A tryptophan sits midway along a strand of the target, a DUF402 domain-containing protein from Bacillales, offering both a backbone to pair with and a broad ring to lean on. A 93-residue minibinder lays its own first strand alongside it. All structures and outcomes here are computed, and none has been tested experimentally.

Target: MKVKEPLITQYGDKEVCIVDNGYMWLQHFPFGKNHSVTTMFDANGEIVQWYIDICLENGVEDGVPWMDDLFLDIVVLPSGEILLLDEDDLEQAYKNGTISKEKYDIALNEVKEIMSQLDNDEFRLMTLTQEHKRMLENELK

Starting binder: RLRIELEGDAAILWIEIDGDDIRAYLIDPDGELVLRLRARGVRNPEIVIAALEQFIKRRFPGLSPAERRRRLREAVDELRRNDGRFDVTVVDQ

Predicted structure:
Amino acid sequence: MKVKEPLITQYGDKEVCIVDNGYMWLQHFPFGKNHSVTTMFDANGEIVQWYIDICLENGVEDGVPWMDDLFLDIVVLPSGEILLLDEDDLEQAYKNGTISKEKYDIALNEVKEIMSQLDNDEFRLMTLTQEHKRMLENELK
Amino acid sequence: RLRIELEGDAAILWIEIDGDDIRAYLIDPDGELVLRLRARGVRNPEIVIAALEQFIKRRFPGLSPAERRRRLREAVDELRRNDGRFDVTVVDQ
């Protein structure tokens, strides 16, 4: 049985632990949107990061499963720092013909929209996170 | 019935990690708990999480309740065929 190793992710010279004993993940998959959001909580219930995955429209089955991910991810840290990840993977997929121009544009436009909302404190899933966690804990105990 | 207010409908996945023991709860867009799953012996919880995420993104939102239940059963069966790497139990509550 045993000792579970922490999962630590690296952003430049920063390390963020996203999985350890007592950690909790809350994930939202909004219908008709090109993103999903994972809020990761440490064992004390404090947020360690928000992970925003850029994807094909939730709730629409289209093509093969590995094409639902549009490569780009936005990470928001509790400090307020915002990181855009995997731009080179998206560019390579487009250059190689793995994704269409339409899907490439969807990814870039969604990132642009989300970054604007983050800059204006208008990205609602992040502001509702703690209330949703409380509601779930109360209902599922 | 759990009701979470969003701008539009969303599926929600809640995951609790305790050593090599993972409990996962899937709430459909109507606020109904449709899966309560426990996985034991999991060294890499991200594998279980990714499998559930992939199902939700492709098969769950936008389907009728009956179709969701059918595809959810298929996804759980697929997760259970994990070469014996961990033990998956659907919890009846």
């Amino acid at each position: 049985m045993k000792v579970k190793e922490p999962l630590i992710t690296q952003y430049g010279d920063k390390e963020v632990c996203i999985v350890d004993n007592g950690y909790m993940w809350l994930q939202h998959f909004p219908f008709g949107k090109n993103h999903s959001v994972t809020t990761m909580f440490d064992a004390n219930g404090e947020i360690v990061q928000w992970y925003i995955d850029i994807c094909l429209e939730n709730g629409v089955e289209d093509g093969v499963p590995w094409m639902d991910d549009l490569f780009l991810d936005i990470v928001v840290l509790p400090s307020g720092e915002i990181l855009l990840l995997d731009e080179d993977d998206l560019e390579q997929a487009y250059k190689n013909g793995t994704i269409s121009k339409e899907k490439y544009d969807i990814a870039l436009n969604e990132v642009k929209e989300i970054m604007s909302q983050l800059d204006n404190d208008e990205f609602r899933l992040m502001t509702l996170t703690q209330e949703h966690k409380r509601m779930l804990e109360n209902e599922l105990k | 019935r759990l009701r979470i207010e969003l701008e539009g409908d969303a599926a929600i996945l809640w995951i609790e990690i305790d050593g090599d023991d993972i409990r996962a709860y899937l709430i459909d867009p109507d606020g109904e708990l449709v899966l309560r799953l426990r996985a034991r012996g999991v060294r890499n919880p991200e594998i279980v999480i990714a499998a559930l995420e992939q199902f939700i993104k492709r098969r769950f939102p936008g389907l009728s309740p009956a179709e969701r239940r059918r595809r959810l059963r298929e996804a759980v069966d697929e997760l259970r065929r994990n070469d014996g790497r961990f033990d998956v139990t659907v919890v009846d509550q």

Binder residues A11, L13 and I15 form backbone hydrogen bonds with the target's F29, Q27 and W25, that central tryptophan. The binder's opening loop lies against the target's helical residues, while its first helix also touches the target strand. Each mutant makes replacements in the current lead, initially this starting binder.

## Mutant 1: L2F and P29L

Predicted affinity after L2F and P29L stands below that of the current lead. In the opening loop, phenylalanine adds target M135 and L136 to the E139 contact, but binder I4 loses target L136. In another loop, leucine gives up proline's contact with target F31. Either replacement could be responsible.

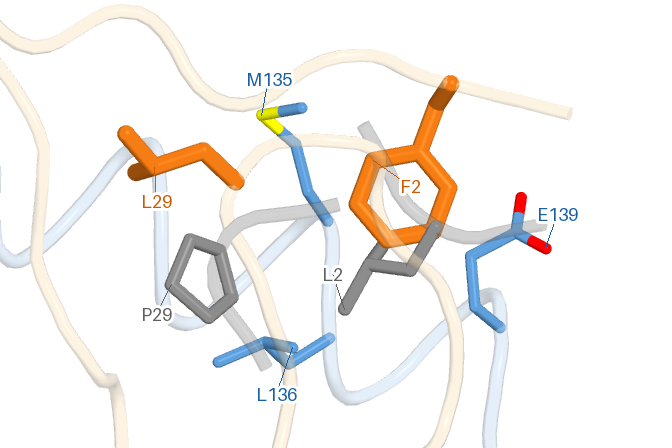
L2F and P29L, with the old binder overlaid on the new pose, old side chains gray, new ones orange, and target M135, L136 and E139 blue. These views use one predicted model apiece and draw its polar contacts as dashes; only those that persist from model to model count as bonds in the text.

## Mutant 2: D9P

Where D9P is made, modelled affinity drops sharply. This loop position keeps its backbone hydrogen bond to target F31, and binder W14 loses touch with target L140. Proline may restrict the loop, but the contacts hardly explain so large a fall.

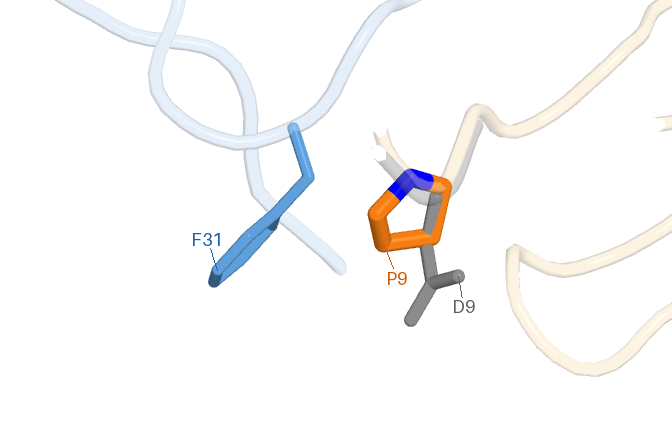
D9P beside target F31.

## Mutant 3: I56L

With I56L, the complex is expected to be far less stable. The isoleucine, in the first helix, rests on target F29. The mutant cannot be placed reliably, so a need for isoleucine's particular branching is only an inference.

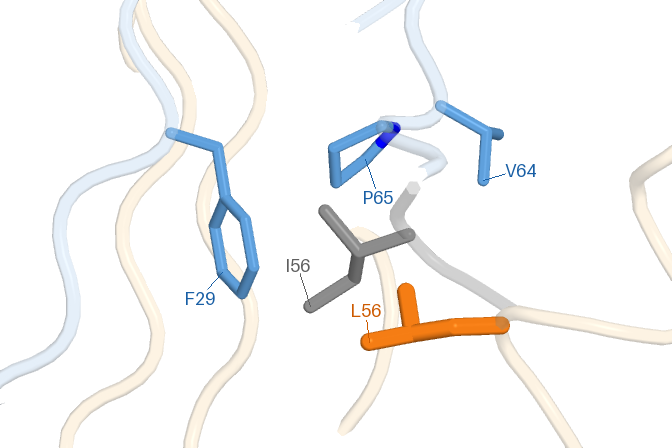
I56L with target F29, V64 and P65.

## Mutant 4: I12S and P61Q

Swapping in I12S and P61Q leaves a much weaker predicted binder. Strand residue I12 lies against target H28, which serine only grazes. Loop position 61, previously without a steady partner, now reaches target D68 and D69. Lost hydrophobic packing may outweigh that gain, though neither replacement is tested alone.

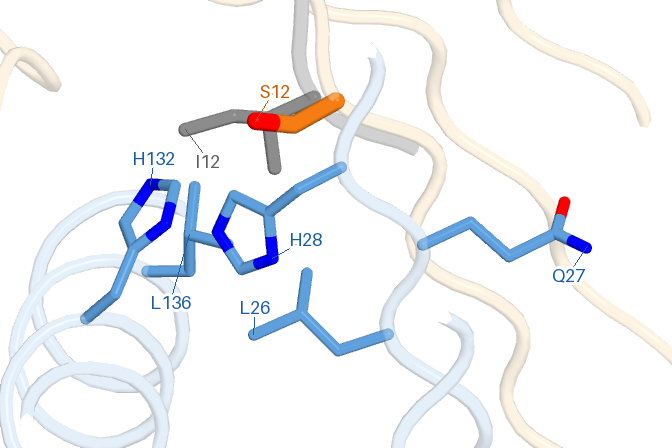
I12S among target L26, Q27, H28, H132 and L136.

## Mutant 5: F60M

For F60M, the prediction is enhanced binding. Phenylalanine in this loop has no lasting target contact, whereas methionine settles against target F31, perhaps because its flexible chain can reach the ring. Binder W14 loses target L140, and binder E53 nears the similarly charged target D53, yet this mutant becomes the current lead.

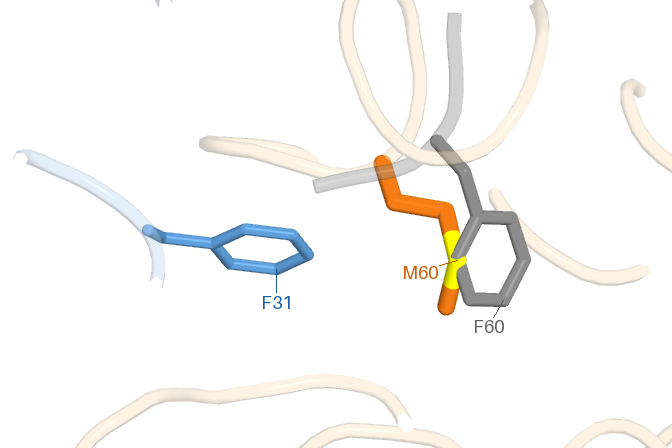
F60M beside target F31.

## Mutant 6: E16K and R58Q

Computed affinity after E16K and R58Q is about level with the current lead's. On the strand, lysine meets target M24, which glutamate only brushes. On the helix, glutamine gives up arginine's salt bridge to target D68 and hydrogen bond to the target's V64 backbone. Gains and losses may cancel, and neither replacement is kept.

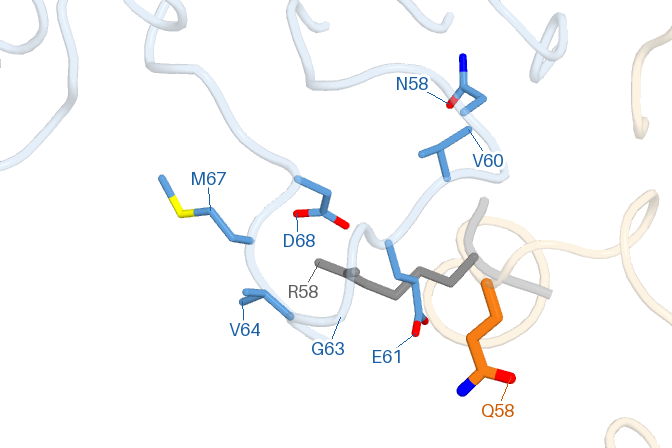
R58Q with target E61, V64 and D68.

## Mutant 7: K57S and M60W

Where K57S and M60W are made, predicted affinity falls. Serine loses the helix lysine's contact with target F29, and tryptophan loses methionine's with target F31. Like phenylalanine, tryptophan may be too rigid for position 60, but K57S could share the blame.

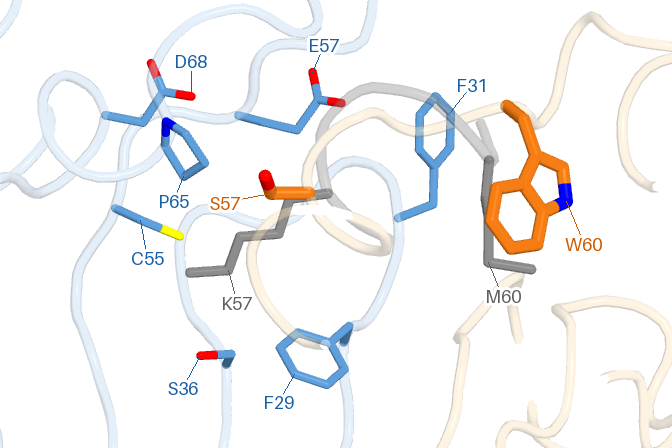
K57S and M60W with target F29, F31 and P65.

## Mutant 8: W14L

If the binder acquires W14L, the modelled complex is less stable. This strand tryptophan spans target M24, W25, L26, F41, K133 and L136. Leucine retains only M24 and L26, suggesting that a hydrophobic side chain also needs size to bridge the target's strand and helix.

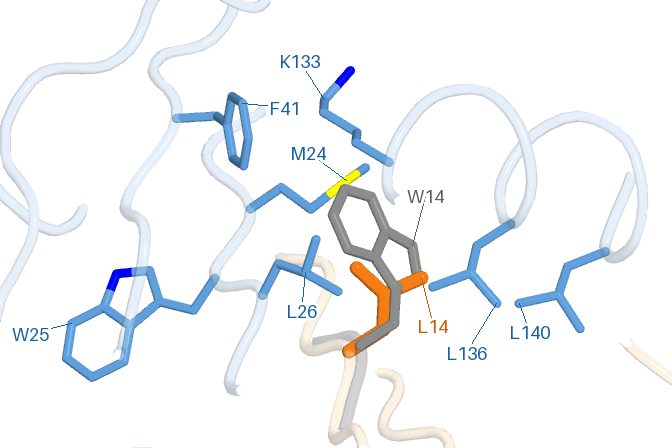
W14L among target M24, L26, F41, K133 and L136.

## Mutant 9: L13N

Swapping in L13N is predicted to weaken binding. Asparagine keeps the strand's pairing and packing with target Q27, and even adds a hydrogen bond. However, the binder shifts and its W14 loses target F41. The new bond may not repay the cost of stripping water from a polar group.

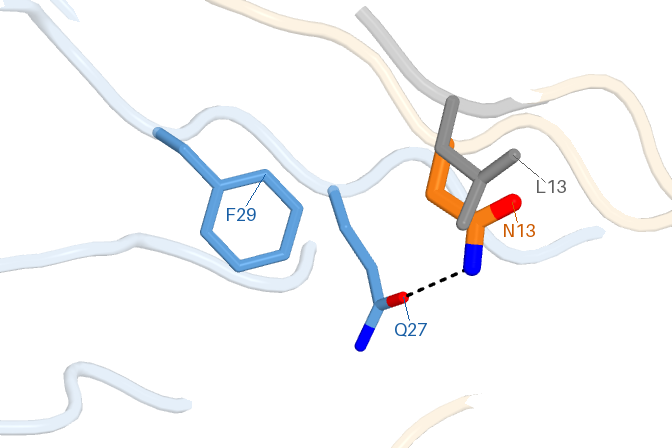
L13N beside target Q27 and F29.

## Mutant 10: D9L and I49L

The computed verdict on D9L and I49L is reduced binding. Loop position 9 trades its backbone bond and packing with target F31 for contacts with target H28 and P30, while binder G8 takes over the bond. Helix position 49 keeps target W25 but loses Q27. Either disturbance could matter.

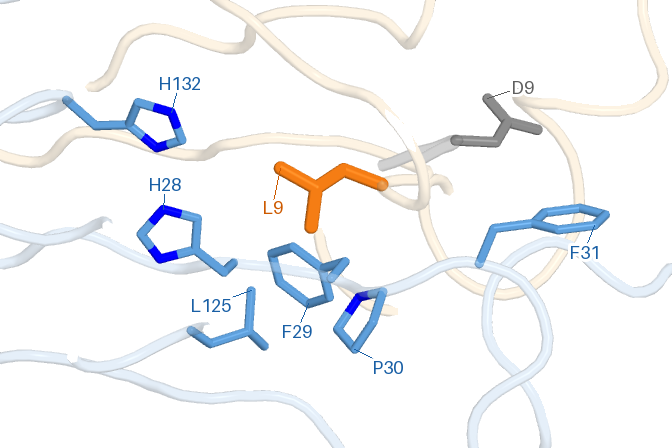
D9L with target H28, F29, P30 and F31.

## Mutant 11: A11P and A24F

Expected affinity after A11P and A24F stands far below the current lead's. Position 11 keeps a backbone bond to target F29 and extends its packing from target F31 to F29, V60 and P65. Position 24, on the second strand, has no steady target contact either way. The contacts leave the drop unexplained, although proline often strains strands and phenylalanine could crowd the binder's fold.

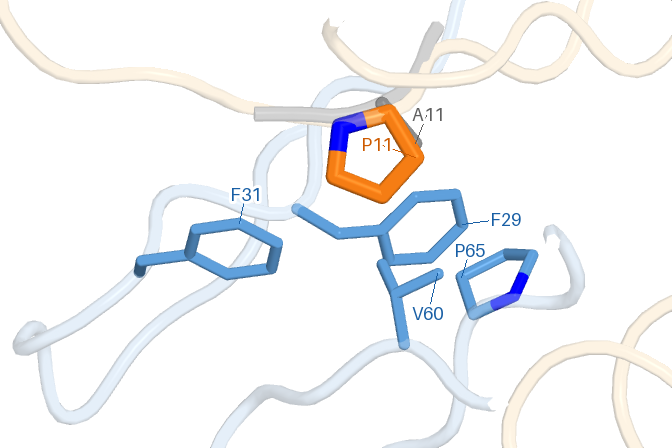
A11P with target F29, F31, V60 and P65.

## Mutant 12: Y25F and Q54N

Where Y25F and Q54N are made, modelled affinity is roughly preserved. The second-strand ring still meets target L140 without its hydroxyl, while the shorter helix side chain loses target P65. Both the hydroxyl and that contact appear dispensable, and the current lead stays.

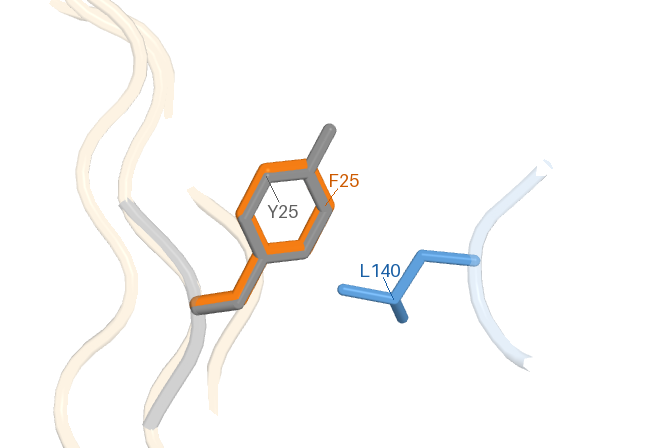
Y25F beside target L140.

## Mutant 13: D9P alongside M60

If the current lead acquires D9P, the complex is predicted to be less stable. Proline keeps aspartate's backbone bond and packing with target F31, but the binder shifts and its A11 and P29 leave that ring. Proline fares poorly in both backgrounds, possibly by altering the loop's shape.

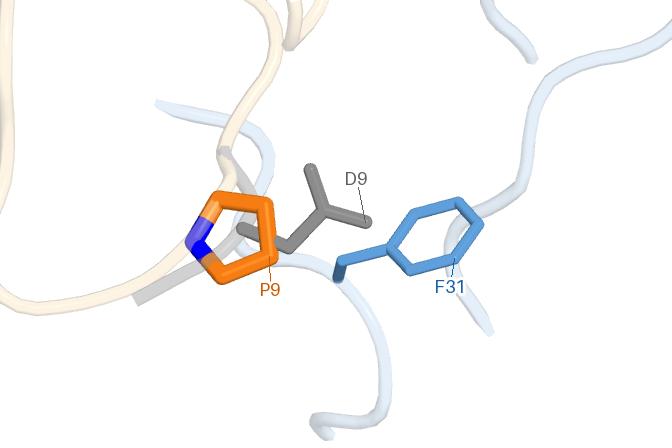
D9P next to target F31.

## Mutant 14: P29V and R58W

Swapping in P29V and R58W gives a weaker predicted binder. Loop position 29 moves from target F31 to V60 as the binder repositions, and tryptophan loses arginine's polar links to target V64 and D68. Mutant 6 tolerates losing those links, so reduced cover on target F31 or tryptophan's bulk may matter more.

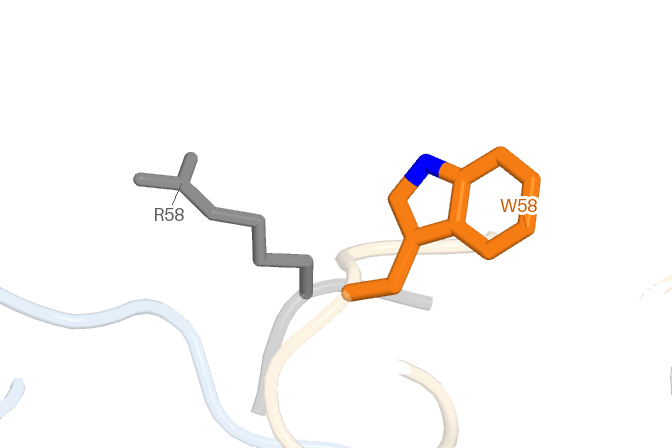
R58W, with the old binder overlaid on the new pose and no target residue near enough to draw.

## Mutant 15: L2V

For L2V, the prediction is essentially unchanged binding. Valine keeps target E139 but no longer reaches L140, suggesting that this end of the loop can spare some bulk. The replacement is not carried forward.

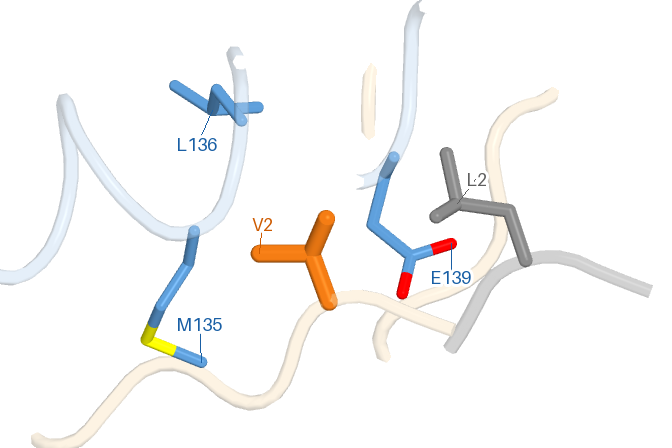
L2V near target M135, L136 and E139, with the old binder overlaid on the new pose.

## Mutant 16: W14V

Computed affinity after W14V lies far below the current lead's. Of tryptophan's broad footprint, valine holds only target M24, and the binder shifts. As with leucine, the likely trouble is too little side chain to fill the space.

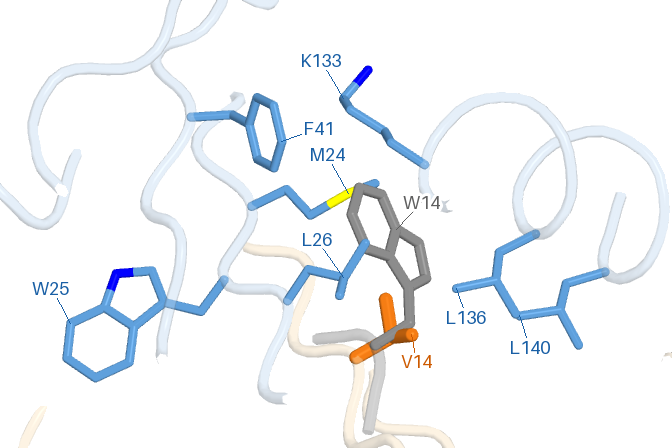
W14V among target M24, L26, F41, K133 and L136.

## Mutant 17: I4N and E16A

Where I4N and E16A are made, predicted affinity plunges. Loop residue I4 covers target M135, L136 and E139, whereas asparagine finds no steady partner and the binder moves. Position 16 only skims target Y23 and M24 before and after, making I4N the likelier, though unproven, cause.

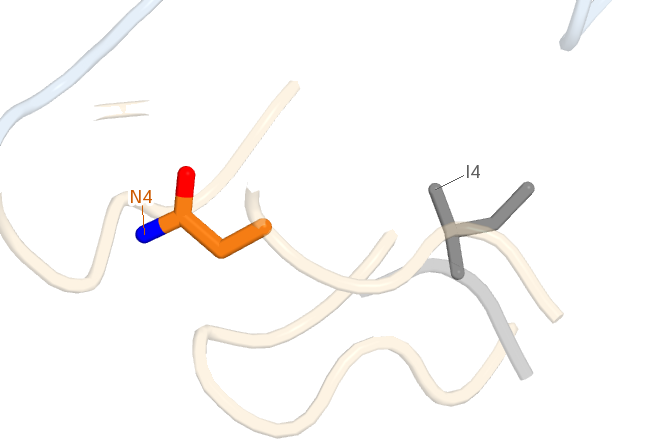
I4N, with the old binder overlaid on the new pose and no target residue near enough to draw.

## Mutant 18: A10M and E46L

With A10M and E46L, the complex is expected to be more stable. On the strand, methionine presses against target P30 and L125, where alanine makes only glancing contacts. On the helix, leucine meets target L7 and W25, where glutamate has no steady partner. Both add hydrophobic packing, so either or both may help, and both are kept.

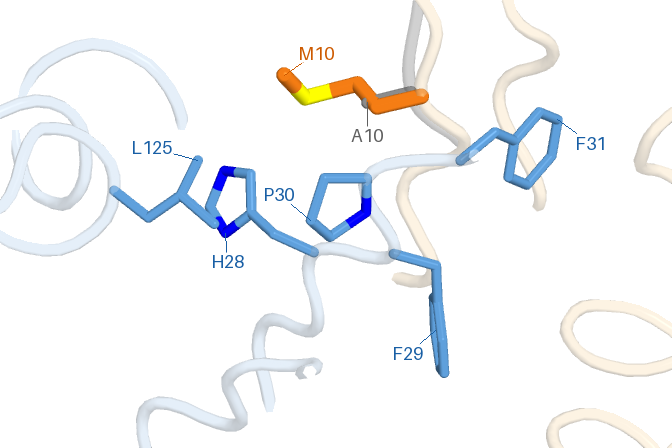
A10M with target P30, F31 and L125.

## What the predictions favor

The best design overall carries A10M, E46L and F60M. Its interface is confidently modelled, and its predicted binding is far better than the starting binder's.

Final binder: RLRIELEGDMAILWIEIDGDDIRAYLIDPDGELVLRLRARGVRNPLIVIAALEQFIKRRMPGLSPAERRRRLREAVDELRRNDGRFDVTVVDQ

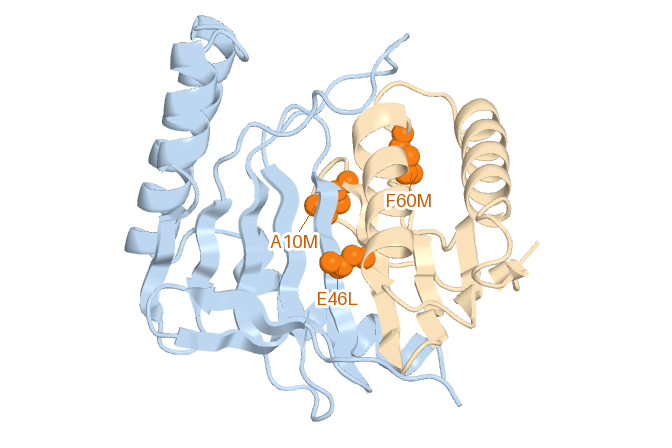
The final complex, with the target pale blue, the binder pale orange and side chains that differ from the start as orange spheres.

The predictions favor a binder strand paired with the target's and lined with hydrophobic side chains. The clearest preferences are tryptophan at binder position 14, leucine over asparagine at 13, and isoleucine over leucine at 56, against target F29. Paired replacements also support isoleucine at binder positions 4 and 12.

Around that core, the predicted gains come from nonpolar side chains at underused positions: methionine at 60 against target F31, and methionine at 10 together with leucine at 46, reaching target L125 and W25 respectively. Binder positions 2, 16, 25, 54 and 58 tolerate some change.

The predictions argue against shrinking binder W14, making the hydrophobic contacts polar, and placing proline at 9 or, less certainly, 11. An extra contact alone is no assurance of improvement, especially when neighboring residues lose theirs.